Substitutions in a minibinder for an integrase zinc-binding domain-containing protein

The target is the integrase zinc-binding domain-containing protein from Amphiamblys sp. WSBS2006.

Target sequence: MPFAWTASALKELIVFLKTGKHQPLRSKEQRKATVRRANSFRLQETALLYFWKKEKSWRRVYLEEEAADKKAHLEEIHRRGHAGHIATRKAAAEEIYPVRDSEIEEVISECRVCDHKGKR

Starting binder: QLSPSDENAELFQQIQERFRARALAAGASPQEAAMRLQEFRGKLSPIYLREDEEARREMREILAALQ

In silico complex, binder last:
Amino acid sequence: MPFAWTASALKELIVFLKTGKHQPLRSKEQRKATVRRANSFRLQETALLYFWKKEKSWRRVYLEEEAADKKAHLEEIHRRGHAGHIATRKAAAEEIYPVRDSEIEEVISECRVCDHKGKR
Amino acid sequence: QLSPSDENAELFQQIQERFRARALAAGASPQEAAMRLQEFRGKLSPIYLREDEEARREMREILAALQ
Repeated sequence: MPFAWTASALKELIVFLKTGKHQPLRSKEQRKATVRRANSFRLQETALLYFWKKEKSWRRVYLEEEAADKKAHLEEIHRRGHAGHIATRKAAAEEIYPVRDSEIEEVISECRVCDHKGKR
Repeated sequence: QLSPSDENAELFQQIQERFRARALAAGASPQEAAMRLQEFRGKLSPIYLREDEEARREMREILAALQ
């Protein structure tokens, strides 16, 4: 199982990215895992970014308390073309990680432009 | 004194603290210092993760150079 993307785990990583400091009582193996994991993340001001190696591009990572900001970002992506679920999810995945089907469905279901059309 | 594993961790932490402190003393904002530290850590981490005696010697030299 890869790194758990919980709010507490991401916050610990953010402190490490800023300062190099580990949380207290971390084992040697946990500290090494954090160091390796940090190579895939970057803090740009307050935004946590994740490097997707396959596409060599950075994705925005939102904390749980940033859910409203994540939703607004997904809404903006959908509004660019009012695409269906598959196309909207593909566009979102280029900018945000992770992207969940339920989040895309919520955005589309609330879109006034899309409520009169069938989705594919 | 310290075990090799504990010395390794201590060196890694001290190098990062001194690097950050030097950036701030040279006039970097906290945000700039964090960005510079992130870039520097990308070079330091492979050395730390080797955990061998040569890596520890390299880190001692790096720490001394950051005085």

Every structure and outcome here comes from computational prediction rather than measurement.

Would Arg20 to Leu, at a first-helix position that grazes target Lys18, be a step backward for this binder? No, the prediction is more like standing still, and the starting design remains the incumbent, the best so far. The binder docks differently, with Leu20 making no steady contact.

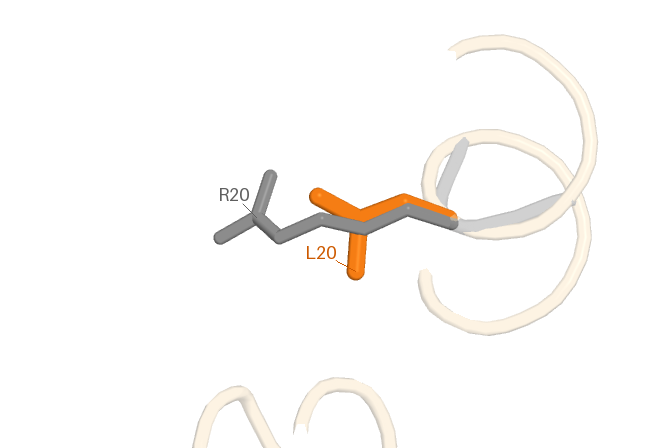
Arg20 to Leu, with the old binder overlaid on the new pose, the old side chain gray and the new orange; target residues, blue elsewhere, are too distant to draw. These views use one predicted model apiece and draw its polar contacts as dashes; the text goes by what most predictions agree on, which may be fewer bonds.

Is a variant combining Gln31 to Asp, Met35 to Gln and Glu58 to Arg, none at a steady contact, worth pursuing? Yes, it is predicted to bind better and becomes the incumbent. Gln35, in the second helix, hydrogen-bonds to the backbone of target Leu43, while the other two remain unengaged. The new amide may explain the gain, but this round does not isolate it.

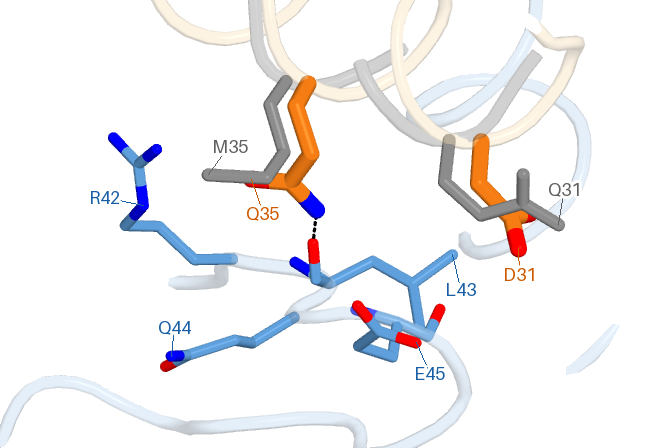
Met35 to Gln and Gln31 to Asp, with target Arg42, Leu43, Gln44 and Glu45.

How is the favourability of binding affected by Glu39 to Asp, which shortens a second-helix acid salt-bridged to target Arg42? It goes up in the prediction, and Asp39 is kept. The bridge persists, and the shorter side chain perhaps gives up less freedom in forming it.

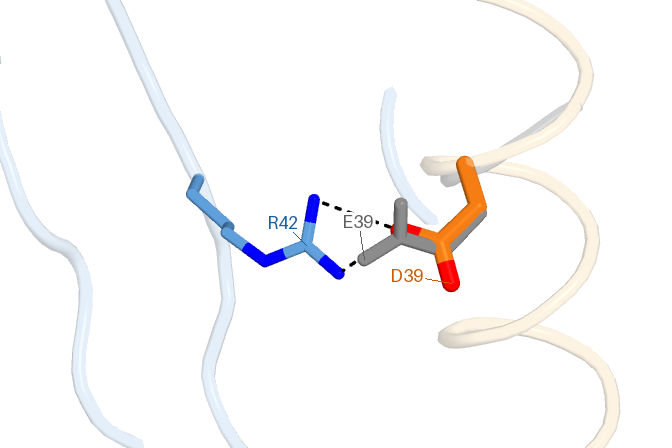
Glu39 to Asp, with target Arg42.

Would Glu17 to Arg, where the first helix brushes target Lys21, be a step backward? Yes, predicted binding worsens sharply. Arg17 finds no steady partner, and although binder Asp6 gains a salt bridge to target Arg31, some packing against target Leu17, Lys18 and Lys32 is lost. Repulsion from the lysine may shift the binder.

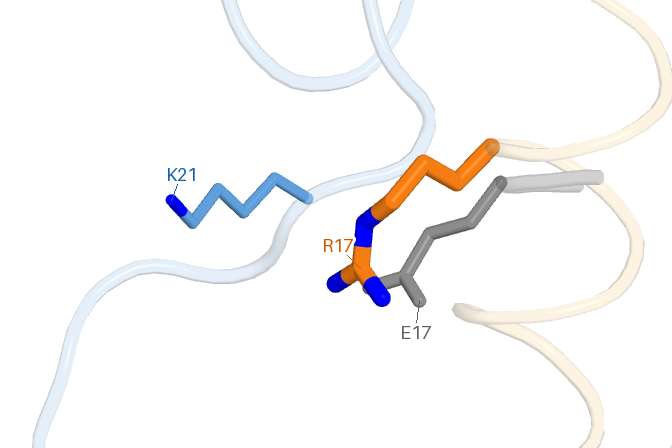
Glu17 to Arg, with target Lys21.

Binder Ala23 has no steady contact, whereas Arg41, in the second helix, lies against target Phe16 and Leu17 and hydrogen-bonds to their backbone. Is Ala23 to Leu with Arg41 to Trp worth pursuing? No, it is predicted to bind far worse. Leu23 stays unengaged, and Trp41 keeps the packing without the hydrogen bonds. Their loss is a likely cause, though the substitutions are not tested apart.

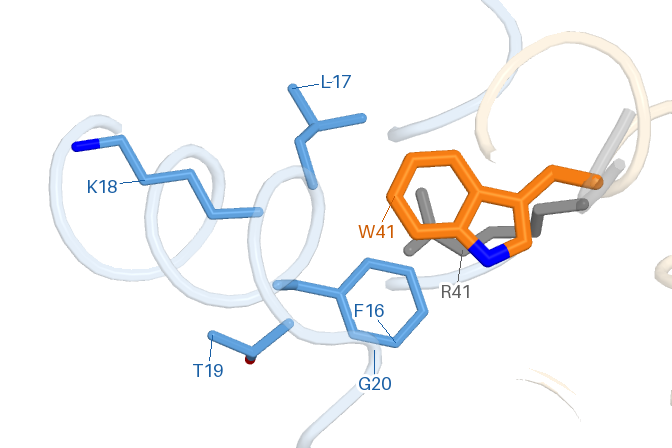
Arg41 to Trp, with target Phe16 through Gly20.

Binder Phe12 rests on target Val35, Asp31 is free, and Leu49 nestles against target Lys32, Val35 and Arg36. How do Phe12 to Leu, Asp31 to Glu and Leu49 to Glu affect binding? Its computed favourability falls steeply, and no reliable docking emerges. Weakening two hydrophobic contacts around target Val35 could be responsible.

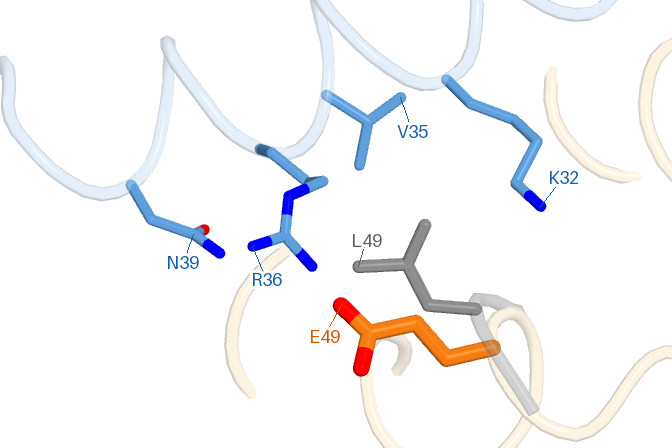
Leu49 to Glu, with target Lys32, Val35, Arg36 and Asn39.

Would Ala34 to Gly, Asp39 to Lys and Arg41 to Val be a step backward, at positions meeting target Lys18, Arg42, and Phe16 with Leu17, respectively? Yes, a large one in predicted binding. Gly34 only skims the target, Lys39 loses the salt bridge, and Val41 keeps just the packing with target Phe16. The charge reversal and the missing backbone hydrogen bonds may both contribute.

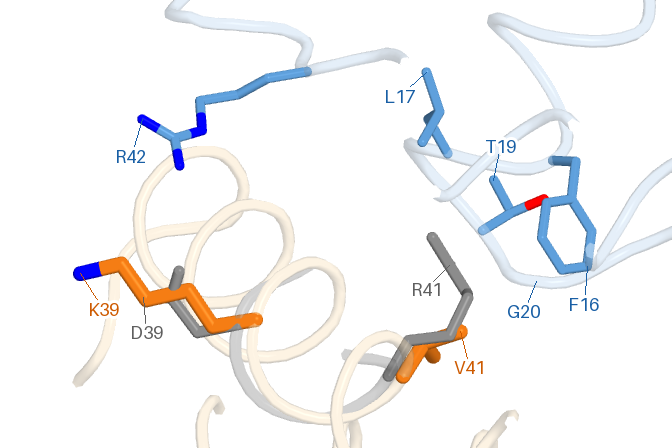
Arg41 to Val and Asp39 to Lys, with target Phe16, Leu17, Thr19, Gly20 and Arg42.

Binder Arg20 grazes target Lys18 and Thr19, and Leu49 sits on the target helix bearing Val35. Is Arg20 to Ser with Leu49 to Trp worth pursuing? No, it is expected to bind far worse, and its placement is uncertain. Tryptophan may be too bulky for the leucine's site, though the serine could share the blame.

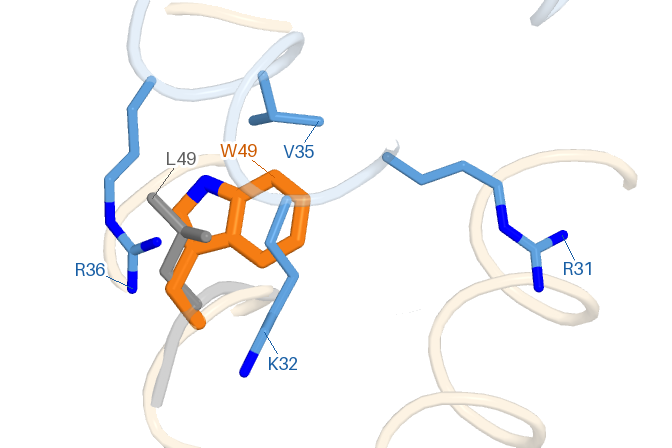
Leu49 to Trp overlaid on the earlier pose, with target Arg31, Lys32, Val35 and Arg36.

How is binding affected by Leu49 to Ile alone, at that second-helix contact with target Lys32, Val35 and Arg36? Its predicted favourability drops greatly. Ile49 still meets target Val35 and Arg36 but no longer Lys32, which also loses its salt bridge to binder Glu51. Since the two side chains are equal in size, the site appears sensitive to where they branch.

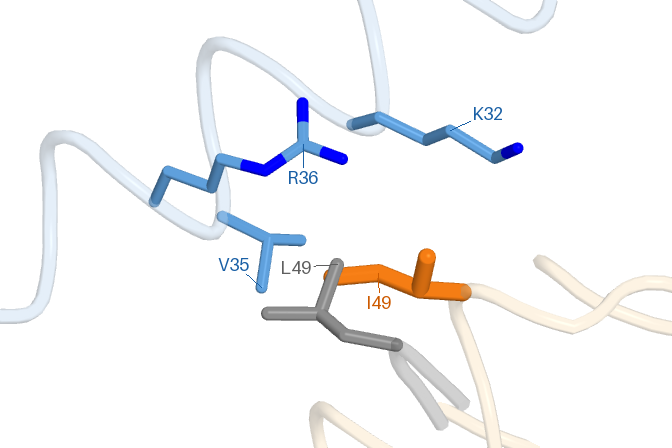
Leu49 to Ile, with target Lys32, Val35 and Arg36.

Would Arg20 to Gly, removing the side chain that skims target Lys18 and Thr19, be a step backward? Yes, modelled binding worsens. Gly20 has no steady contact, and binder Ala34 stops packing against target Lys18. Glycine's flexibility may loosen the first helix.

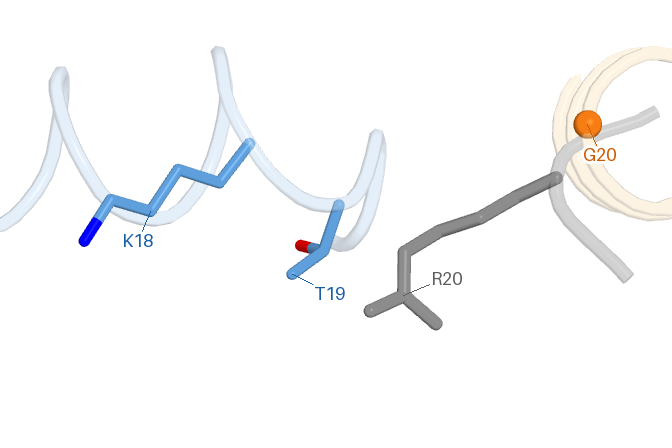
Arg20 to Gly, with target Lys18 and Thr19.

Is Arg20 to Leu, beside those same target residues, worth pursuing in the present incumbent? Yes, it is predicted to bind better and is carried forward. Leu20 also only grazes them, and binder Ala34 loses its packing against target Lys18, so the contacts do not explain the gain. The same substitution is neutral in the first round, which suggests that its value depends on the surrounding sequence.

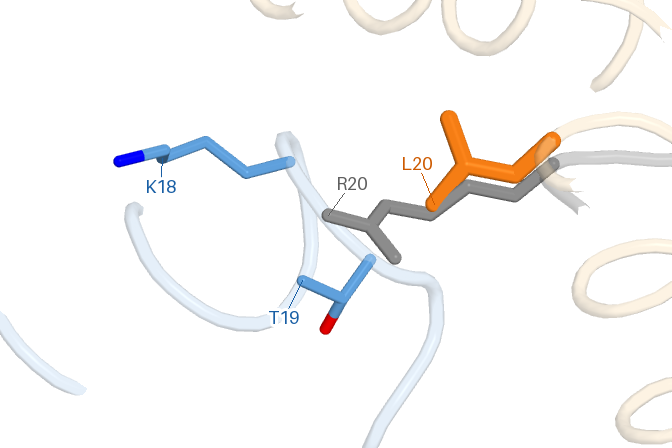
Arg20 to Leu, with target Lys18 and Thr19.

Binder Ala9, in the first helix, just reaches target Arg31, and Leu37, in the second, rests on target Thr19. How do Ala9 to Asp and Leu37 to Ile affect binding? Its computed favourability goes up, and both join the incumbent. Asp9 lies against target Lys28 and forms salt bridges with it and Arg31. Ile37 makes only light contact, while binder Leu20 now settles on target Thr19. An acid plausibly suits that basic pair, but the repacking may also help.

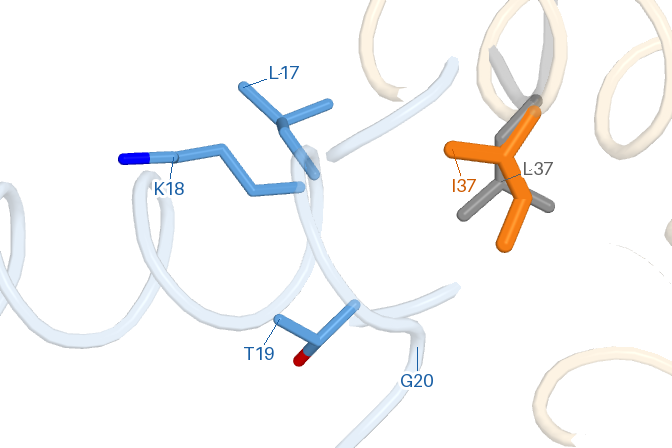
Leu37 to Ile, with target Leu17 through Gly20.

Would Asn8 to Ser, at a glancing first-helix contact with target Lys28, be a step backward? No, predicted binding stands about still, and the incumbent stays. Ser8 has no steady partner, and binder Glu51 loses its packing against target Lys32, apparently at little cost.

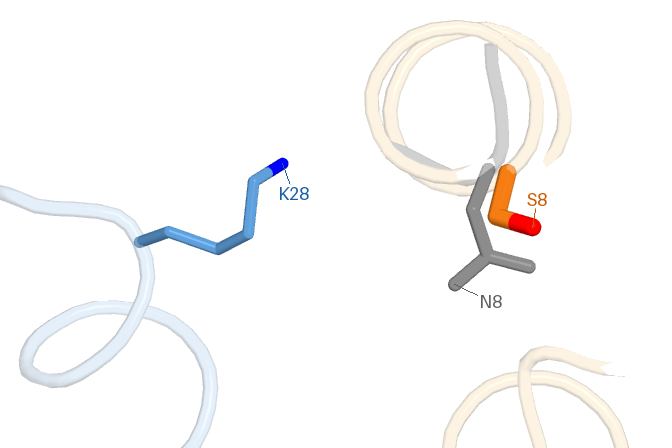
Asn8 to Ser, with target Lys28.

Binder Asp9 bridges target Lys28 and Arg31, Ile37 brushes target Leu17 through Thr19, and Tyr48 covers target Lys32 and Val35. Is a variant with Asp9 to Trp, Ile37 to Thr and Tyr48 to Ile worth pursuing? No, it is predicted to bind far worse. Trp9 lies against target His22, Arg31 and Val35, Thr37 disengages, and Ile48 hardly reaches target Val35. The new packing probably cannot replace the lost salt bridges and tyrosine ring.

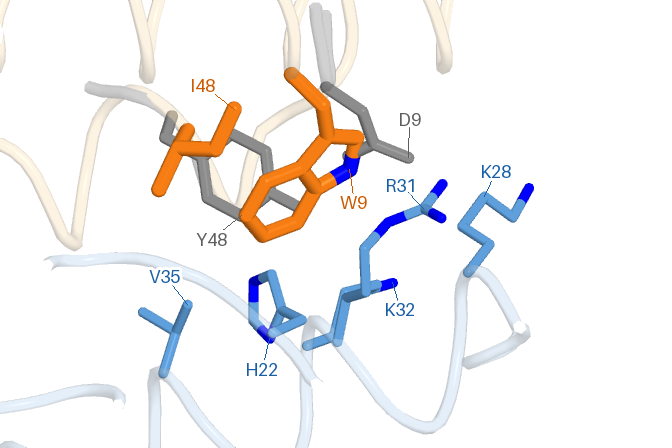
Asp9 to Trp and Tyr48 to Ile, with target His22, Lys28, Arg31, Lys32 and Val35.

Binder Leu20 rests on target Thr19, Arg41 holds the backbone of target Phe16 and Leu17, and Ser45 hydrogen-bonds to target Asn39. How do Leu20 to Val, Arg41 to Phe and Ser45 to Gln affect binding? Its modelled favourability plunges, leaving no dependable pose. Phenylalanine cannot supply arginine's hydrogen bonds, a possible cause shared with the other Arg41 variants.

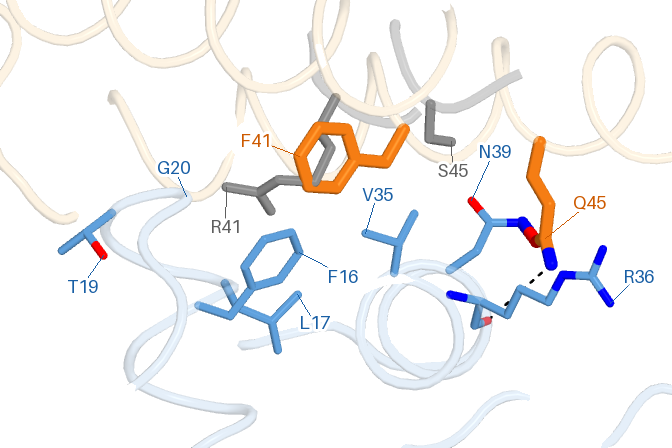
Arg41 to Phe and Ser45 to Gln, with target residues including Phe16, Leu17 and Asn39.

Would Glu61 to Ala, at a third-helix position without steady target contact, be a step backward? No, the prediction hardly moves, and the incumbent stays. Ala61 is equally unengaged, which probably explains why.

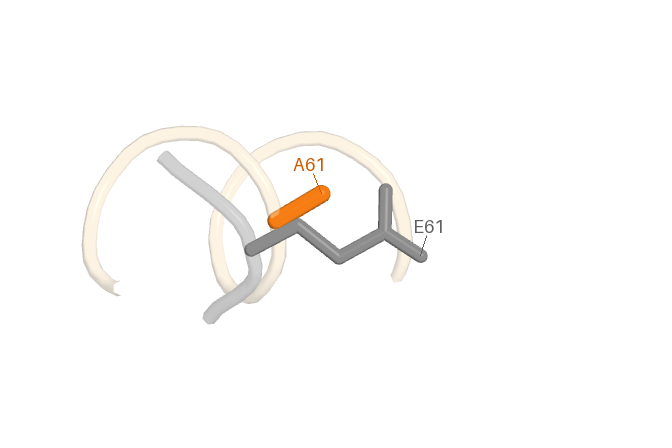
Glu61 to Ala, with no target residue near enough to draw.

Binder Gln16 and Ile37 skim the target around Thr19, while Glu51, in a loop, bridges target Lys28 and Lys32. Is Gln16 to His with Ile37 to His and Glu51 to Asp worth pursuing? No, it is expected to bind worse. His16 gains packing and a hydrogen bond to the backbone of target Lys18, His37 disengages, and Asp51 keeps both bridges without the packing against target Lys32. Losses elsewhere, including binder Asp9's bridge to target Lys28 and Leu20's packing on target Thr19, may outweigh the gains.

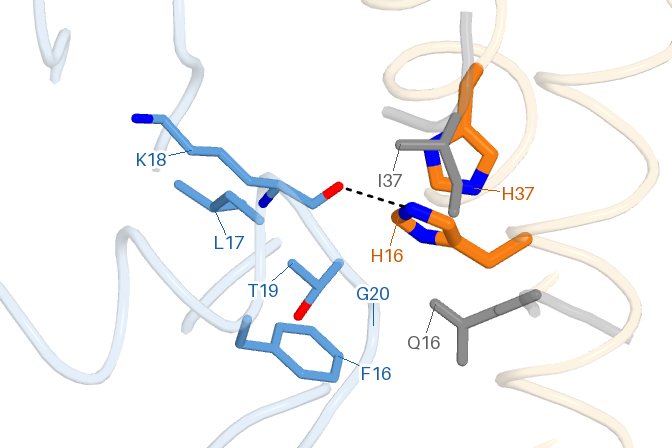
Gln16 to His and Ile37 to His, with target Phe16 through Gly20.

Binder Gln38 fits against target Leu17, Arg42 and Leu43, hydrogen-bonding to the last one's backbone, while Asp9 and Leu49 hold the target's basic helix. How do Asp9 to Tyr, Gln38 to Trp and Leu49 to Glu affect binding? Its predicted favourability goes far down, with no trustworthy docking. Three interface positions change at once, so none can be singled out.

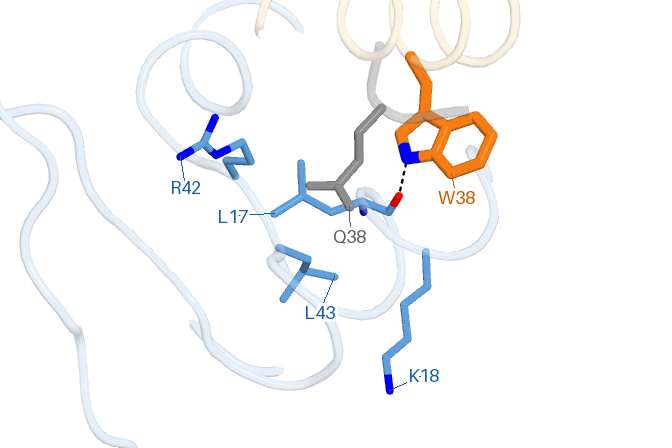
Gln38 to Trp, with target Leu17, Lys18, Arg42 and Leu43.

Would Asp6 to Glu, at a first-helix position with no steady partner, be a step backward? No, computed binding is about unchanged, and the incumbent stays. The longer acid finds no lasting contact either.

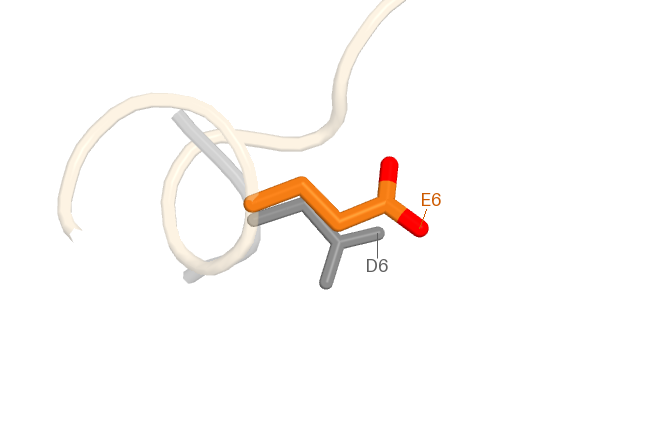
Asp6 to Glu, with no target residue near enough to draw.

The best design overall carries Asp9, Leu20, Asp31, Gln35, Ile37, Asp39 and Arg58. It is predicted to bind far better than the start, with a confidently modelled interface.

Final binder: QLSPSDENDELFQQIQERFLARALAAGASPDEAAQRIQDFRGKLSPIYLREDEEARRRMREILAALQ

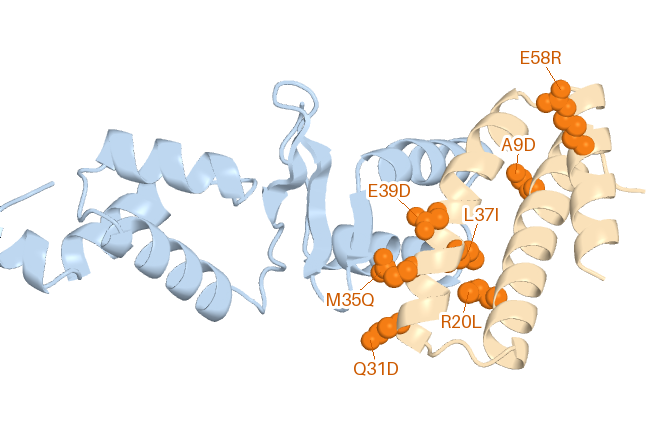
The final complex, with the target pale blue, the binder pale orange and side chains that differ from the start as orange spheres.

What does this target want from a binder? Along its basic helix, the predictions favor acids around a hydrophobic centre. Binder Asp9 and Glu51 pair with target Lys28, Arg31 and Lys32, while binder Phe12, Tyr48 and Leu49 gather around target Val35. Of these, only Leu49 is tested alone, and even isoleucine is a poor replacement.

Elsewhere they favor polar side chains on the second helix: Arg41 for the backbone of target Phe16 and Leu17, Gln35 and Gln38 for that of target Leu43, Ser45 for target Asn39, and the short acid Asp39 for target Arg42. Binder Leu20 adds packing at target Thr19.

The predictions argue against arginine at binder position 17, glycine at 20 and reshaping Leu49. On the less direct evidence of combined substitutions, they also argue against trading the polar contacts of binder Asp9, Gln38 or Arg41 for hydrophobic side chains.